# Mutating a minibinder against a Sphingopyxis antitoxin-like protein

The starting design is a helical minibinder of 72 residues that rests its second and fourth helices against a largely helical face of its target, an antitoxin Xre/MbcA/ParS-like toxin-binding domain-containing protein from an unclassified Sphingopyxis.

Target sequence: MMETSSEAQSRVLSEAVARVAALWSIGDDMLGEILGIAGNRAADLRNGTFRLARPDPAFRAGQYLVRLFQELAVLIGDDRSVMAWLQTENMDLGGRPIDLVRTEGGSRELLSYVETRRHRPDSGGAK

Starting design: SEEEIEEFFRSLSPEDQEAVKSELFAALFKNAGPSSPRLRRILSNVSPEEYPEFIRVAQKELQEERKLIFED

Computed backbone of the complex, before any changes:
Amino acid sequence: MMETSSEAQSRVLSEAVARVAALWSIGDDMLGEILGIAGNRAADLRNGTFRLARPDPAFRAGQYLVRLFQELAVLIGDDRSVMAWLQTENMDLGGRPIDLVRTEGGSRELLSYVETRRHRPDSGGAK
Amino acid sequence: SEEEIEEFFRSLSPEDQEAVKSELFAALFKNAGPSSPRLRRILSNVSPEEYPEFIRVAQKELQEERKLIFED
């Protein structure tokens, strides 16, 4: 039996979102806020009984979350360091990065910030 | 050989393939090598000589999934 391209995309995205949540220790309520869905739907996503699908806005939110994970993995590398960075007040962003991912606008700002820093060397002295 | 390694990955149960992919997910996005102790424990059912090539095959699979996630 062949899964459609759209079904495969929904499955793969949903699996990736669940993996990001596990690696970043994001609970069901917070994942729900990030995706714009109820916490119990986020729980169903994590256990595989619910999948993100177009045209639900949560599908796009999931794409942002996975993209952010990718960019931070390249920029910082270590998952524990990424988690610490997400939870630390960032003066350039005016708050904690993890709080920005709770809205579409904040996620876009955060992703733009991270992409800009990935293309600028962060090799300055004080590391 | 690469053919043998790909056959080997494909011969794993779907459950084992998914476990390998789950453990490599962060490593693929970070370009990390196959040295994680956790990854080695998950691969305990495969011969150690094949770990590096097996991990490379699994990383390649995950890169194809990444492309699908962002396909319009």

All structures and outcomes here are predictions, with no experiment behind them.

On the binder's second helix, F25 lies against target A16, R19, V20 and F69, while F29 meets target F69 and Q70. Binder K30, just past the helix, reaches target A73 and G77. On the fourth helix, L68 and I69 cover the area around target Q9 and V12, and F70 sits against target Q63, V66, R67 and Q70. The binder's backbone in this stretch hydrogen-bonds to target Q9, R54 and Q63. Each candidate is made from the incumbent, the best design so far, and compared with it.

## Q59I and R66L

Mutating Q to I at position 59 and R to L at position 66 weakens predicted binding. Both lie on the binder's fourth helix, where Q59 has no stable contact and R66 leans on target Q70. The candidate cannot be placed reliably on the target, so its contacts offer no explanation. The starting design stays.

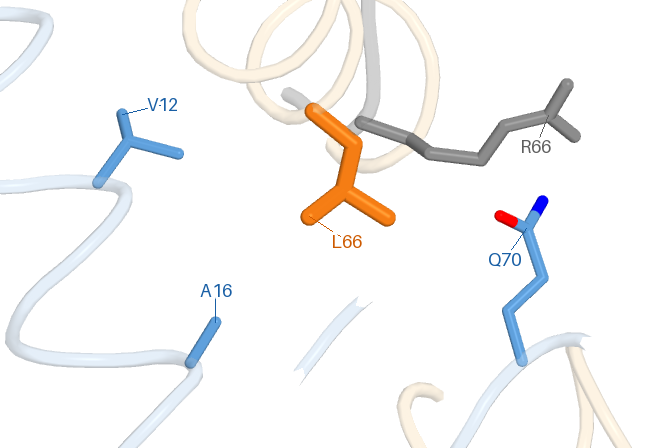
Binder R66L near target V12, A16 and Q70, with the old side chain gray, the new one orange and target residues blue. Only one of the repeated predictions is pictured each time, with dashes for its possible hydrogen bonds; the description keeps to bonds found in a majority of the models.

## F29Y, G33V, N45G and R66L

This candidate combines F to Y at position 29, G to V at position 33, N to G at position 45 and R to L at position 66, and it comes out ahead in the prediction. Binder Y29 keeps the ring against target F69 and Q70, extends to A73 and adds a hydrogen bond to Q70. Tyrosine plausibly suits this patch by offering both a nonpolar face and a hydroxyl.

Binder L66 only grazes target V12 and A16, and positions 33 and 45 make no lasting contact. Elsewhere, binder F25 and A26 gain target L23, while K30 trades its hold on target A73 and the G77 backbone for a salt bridge to target D79. No mutation can be credited alone, and all four carry forward.

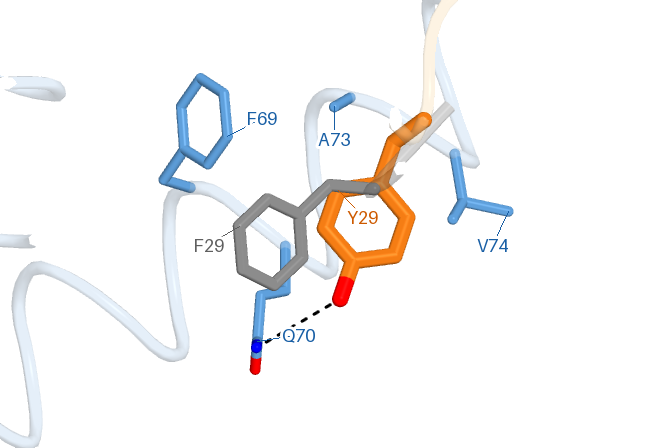
Binder F29Y beside target F69, Q70, A73 and V74.

## F25V, Y29T, E65I and F70S

Predicted binding is far weaker with F to V at position 25, Y to T at position 29, E to I at position 65 and F to S at position 70. In the incumbent, F25 and Y29 share target F69, F70 covers target Q63, V66 and R67, and E65 pairs with target R11. No dependable arrangement emerges, probably because small side chains cannot fill the space of three aromatic rings.

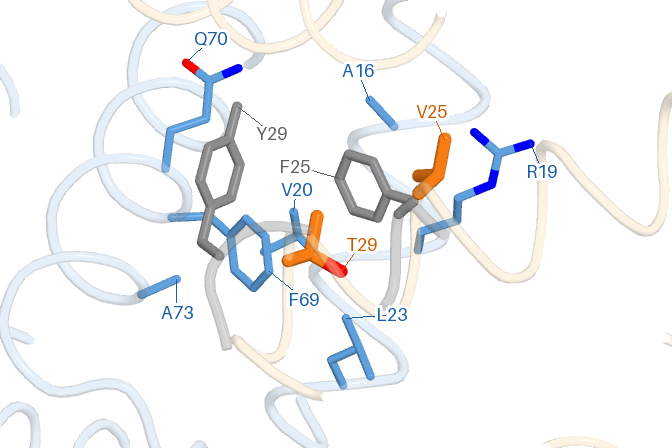
Binder Y29T and F25V, laid onto the earlier design's pose, with target residues including R19, V20, F69 and Q70.

## F25Q and F70S

With F to Q at position 25 and F to S at position 70, the candidate falls far behind in the prediction. Polar side chains replace one ring spanning target A16, R19, V20, L23 and F69 and another beside target V66. Lost hydrophobic packing is a likely cause, though the new placement is uncertain and the two effects cannot be separated.

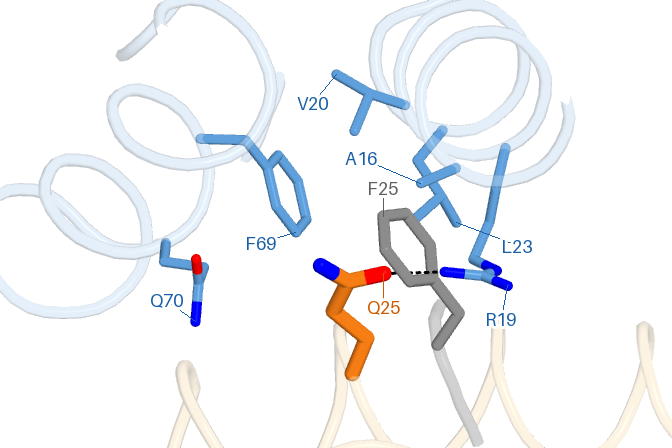
Binder F25Q among target A16, R19, V20, L23, F69 and Q70.

## Q63K and D72E

Changing Q to K at position 63 and D to E at position 72 improves predicted binding. Binder position 63 has no settled contact either way. At the binder's tail, the salt bridge from D72 to target R54 gives way to a light touch by E72, and the backbone of E71 loses its hydrogen bond to the same arginine. These contacts do not explain the gain. Both mutations join the incumbent.

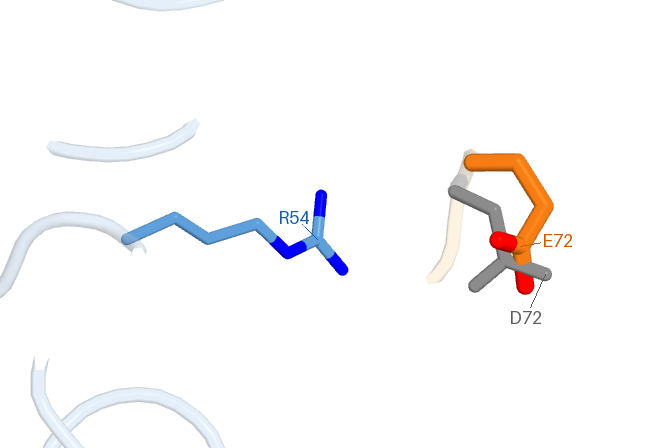
Binder D72E next to target R54.

## A26L and K30N

Predicted binding is reduced by A to L at position 26 together with K to N at position 30. Binder L26 rests on target L23, as the alanine does. Binder K30 lies against target G77 and pairs with D79, whereas the shorter, neutral N30 merely brushes G77, which may loosen this edge of the interface. Binder L68 also loses target A8.

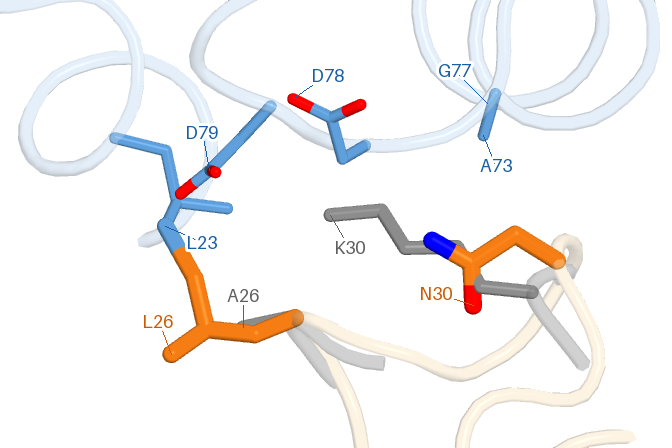
Binder K30N and A26L with target L23, A73, G77, D78 and D79.

## A58V and E71Q

The pair A to V at position 58 and E to Q at position 71 gives stronger predicted binding. Binder position 58 stays off the interface. The backbone of binder Q71 keeps the hydrogen bond to target Q9 and regains one to target R54. Target R11 loses both a repulsive neighbor, binder K21, and its salt bridge to binder E65. The restored hydrogen bond may help, but it is not isolated. Both mutations are kept.

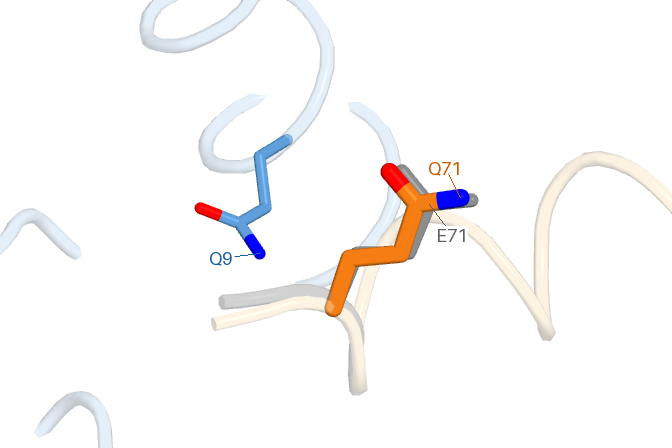
Binder E71Q beside target Q9.

## L39G and E72D

A candidate carrying L to G at position 39 and E to D at position 72 comes out behind in the prediction. Binder D72 recovers the salt bridge to target R54, which is evidently not enough. Position 39 has no regular contact with the target, but glycine there could destabilize the binder's third helix.

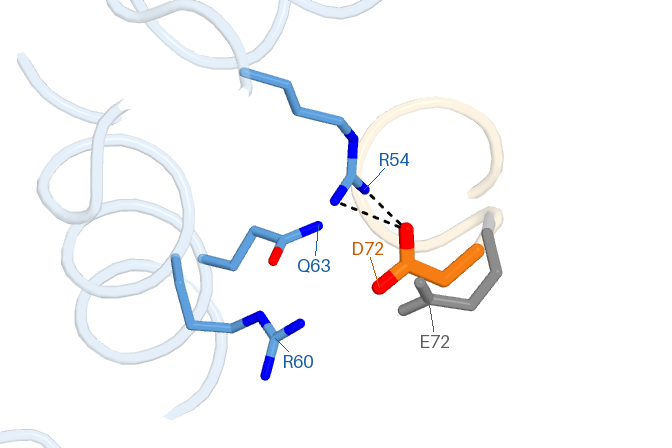
Binder E72D with target R54, R60 and Q63.

## Y29F and L62E

Mutating Y to F at position 29 and L to E at position 62 greatly reduces predicted binding. The incumbent's Y29 touches target F69, Q70, A73 and V74. Without the hydroxyl, F29 retains only F69 and Q70 and makes no hydrogen bond. Binder F70 also loses target Q63. New salt bridges, from binder E62 to target R19 and binder E65 to target R11, apparently fail to compensate.

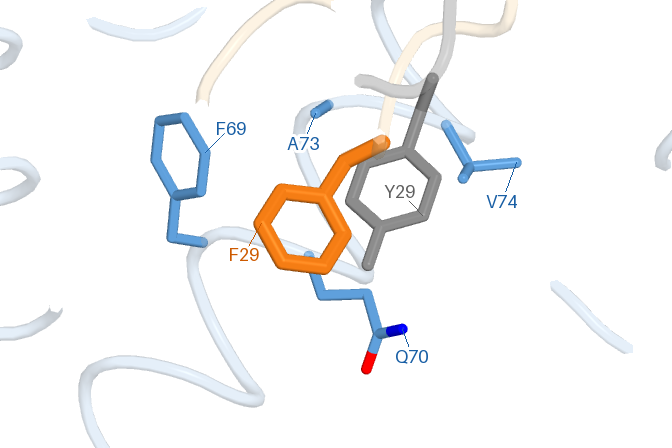
Binder Y29F against target F69, Q70, A73 and V74.

## K21G and Y29F

When K to G at position 21 accompanies Y to F at position 29, predicted binding is much weaker. Binder G21 removes a positive charge near target R19, but F29 again gives up target A73, V74 and the hydrogen bond to Q70, and the binder shifts on the target. Two large losses sharing this mutation suggest that the hydroxyl matters, although glycine may also unsettle the second helix.

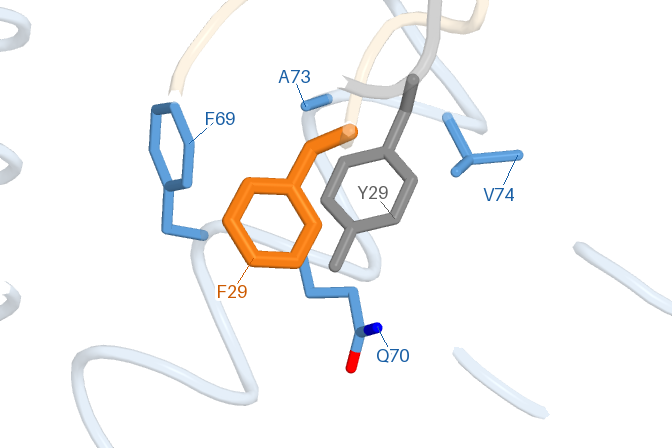
Target F69, Q70, A73 and V74 around binder Y29F.

## E18L and Y29S

Predicted binding drops with E to L at position 18 and Y to S at position 29. Binder L18 replaces a salt bridge to target R19 with packing, and binder E65 pairs with that arginine instead. The small S29 touches only target Q70, without a hydrogen bond, and binder F25 loses target R19 and V20. A hydroxyl on so short a side chain seems unable to stand in for tyrosine's.

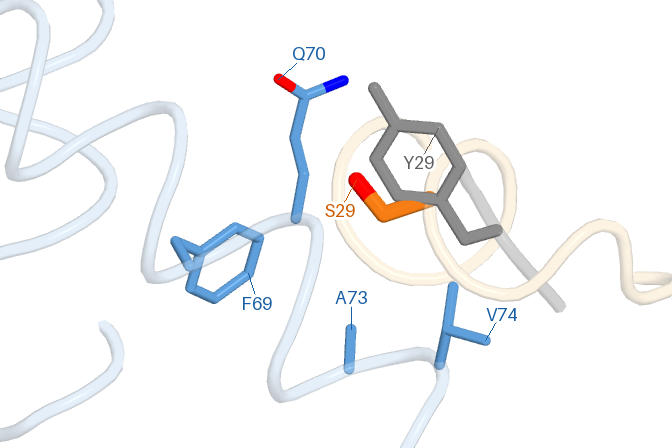
Binder Y29S facing target F69, Q70, A73 and V74.

## K30T and L68S

Changing K to T at position 30 and L to S at position 68 leaves predicted binding essentially unchanged. Binder T30 settles against target A73 and G77, where the incumbent's K30 only skims G77 and D79. Binder S68 loses the packing against target A8 and Q9 but preserves the backbone hydrogen bond to Q9. The effects may cancel, or both may be small. The incumbent stays.

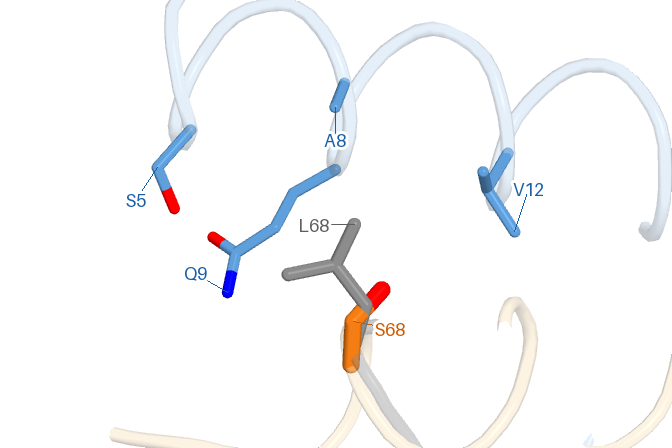
Binder L68S near target S5, A8, Q9 and V12.

## K21E and Y29T

Together, K to E at position 21 and Y to T at position 29 put the candidate far behind in the prediction. Binder E21 turns repulsion from target R19 into a salt bridge, but lies close to the similarly charged target E15. Binder T29 keeps only target F69. The loss of tyrosine's broad packing and hydrogen bond is again a plausible cause.

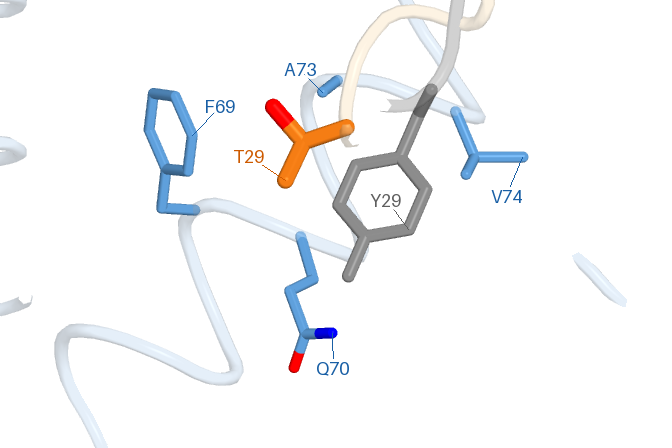
Binder Y29T with target F69, Q70, A73 and V74.

## A26L and K30V

Predicted binding is stronger with A to L at position 26 and K to V at position 30. Binder L26 reaches target F69 as well as L23, and V30 sits against target G77 in place of lysine's glancing contacts. Binder K21 gains packing against target R19, while F25 loses target V20.

The same leucine accompanies N30 in an earlier candidate that falls behind. This hints that a compact nonpolar residue suits the surface at target G77, though the two backgrounds also differ at binder positions 58 and 71. Both mutations enter the incumbent.

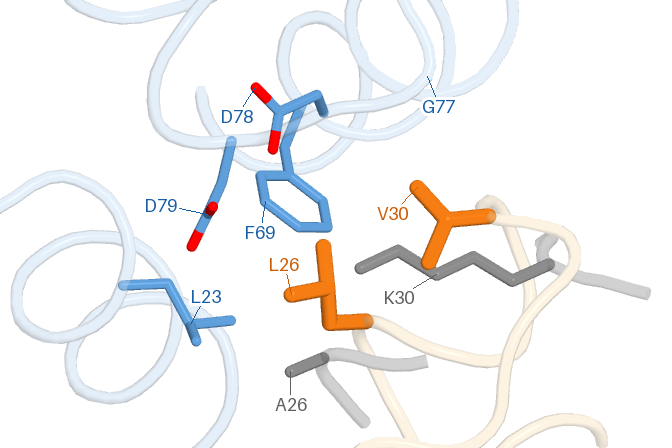
Binder A26L and K30V with target L23, F69, G77, D78 and D79.

## L62E and E65W

The combination of L to E at position 62 and E to W at position 65 sharply weakens predicted binding. The incumbent's L62 lightly touches target R19, and its E65 lies on target V12 near E15. Tryptophan removes the like-charge pairing with E15 but may be too bulky here. With no trustworthy placement of the candidate, this remains conjecture.

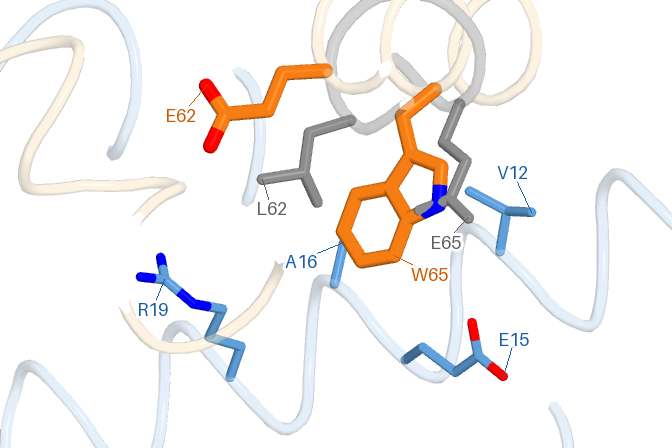
Binder E65W and L62E near target V12, E15, A16 and R19.

## V30S and Q71E

With V to S at position 30 and Q to E at position 71, predicted binding is greatly reduced. Binder S30 hardly reaches target G77, and binder K21 and S22 lose their packing against target R19. Binder E71 retains the backbone hydrogen bond to target Q9. The result fits a preference for close packing at position 30, although the added charge on the tail could contribute.

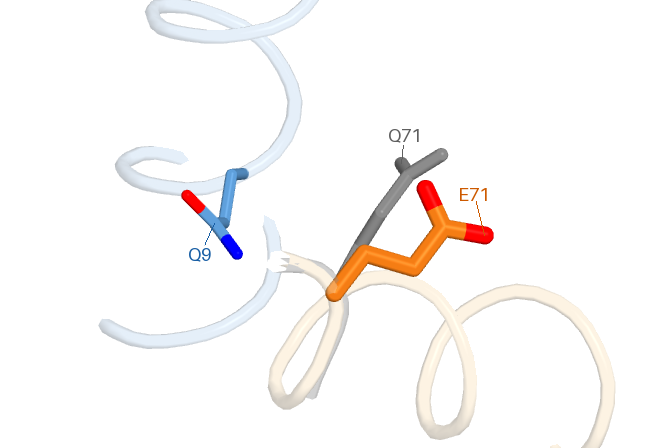
Binder Q71E next to target Q9.

## Y29P and Q71E

The candidate with Y to P at position 29 and Q to E at position 71 comes out far behind in the prediction. Proline removes the side chain that spans target F69, Q70, A73 and V74, and it may distort the binder's second helix. The complex is too uncertain to show whether binder position 71 still bonds to target Q9.

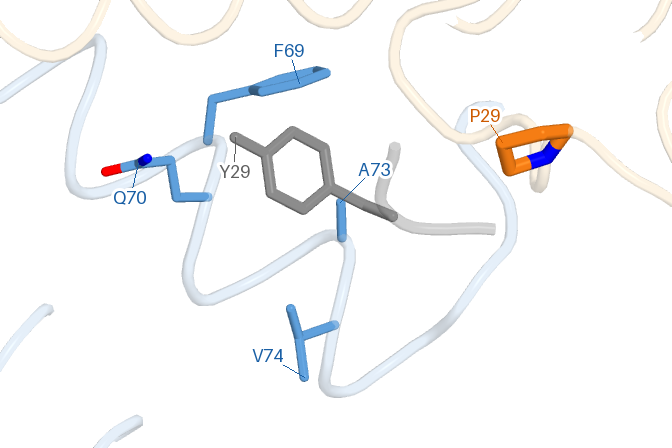
Binder Y29P, laid onto the earlier design's pose, with target F69, Q70, A73 and V74.

## A32L and Y51R

Mutating A to L at position 32 and Y to R at position 51 makes predicted binding much weaker. Neither binder A32, in a loop, nor Y51, on the fourth helix, consistently touches the target, and the candidate has no reliable placement. Contacts do not account for the loss, which might reflect a disturbed binder fold.

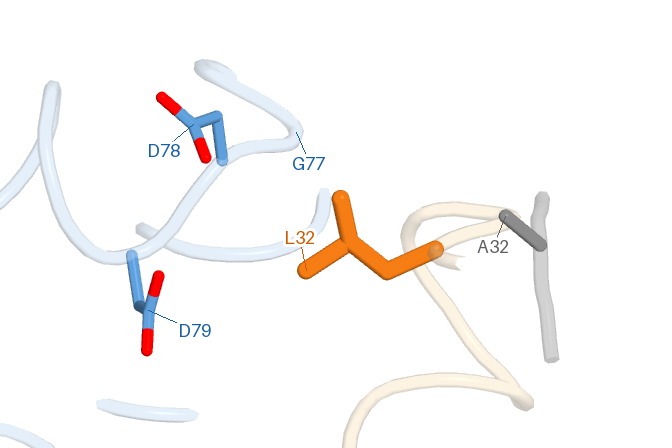
Binder A32L, laid onto the earlier design's pose, near target G77, D78 and D79.

## The final design

The best design is the candidate that adds A to L at position 26 and K to V at position 30. It also inherits Y29, V33, G45, V58, K63, L66, Q71 and E72. Its predicted binding is far stronger than the starting design's, and its interface is modelled with confidence.

Final design: SEEEIEEFFRSLSPEDQEAVKSELFLALYVNAVPSSPRLRRILSGVSPEEYPEFIRVVQKELKEELKLIFQE

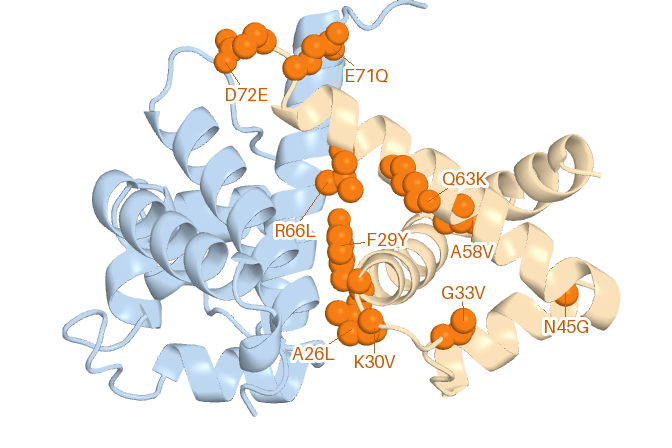
The whole final complex, with the target pale blue, the binder pale orange and side chains that differ from the start as orange spheres.

## What the target wants from a binder

The predictions favor a nonpolar cluster around target F69, built from binder F25, L26 and Y29. Tyrosine at position 29 has the best support, combining broad packing with a hydrogen bond to target Q70. Every candidate that replaces it falls behind, though always alongside other mutations. At binder position 30, a compact branched side chain against target G77 looks best: valine is favored, threonine appears tolerated, and serine and asparagine accompany losses.

At the binder's other end, the favored designs keep hydrophobic I69 on target V12 and L13, aromatic F70 on target Q63, V66 and R67, and backbone hydrogen bonds to target Q9 and Q63. The side chain at binder position 68 seems more negotiable, and neutral glutamine appears preferable at position 71.

The predictions argue against shrinking the aromatic residues or giving up packing for salt bridges. Binder E18 pairs with target R19 in the final design, but candidates with new bridges to that arginine all fall behind. Positions away from the interface also call for care, since mutations there can greatly weaken predicted binding.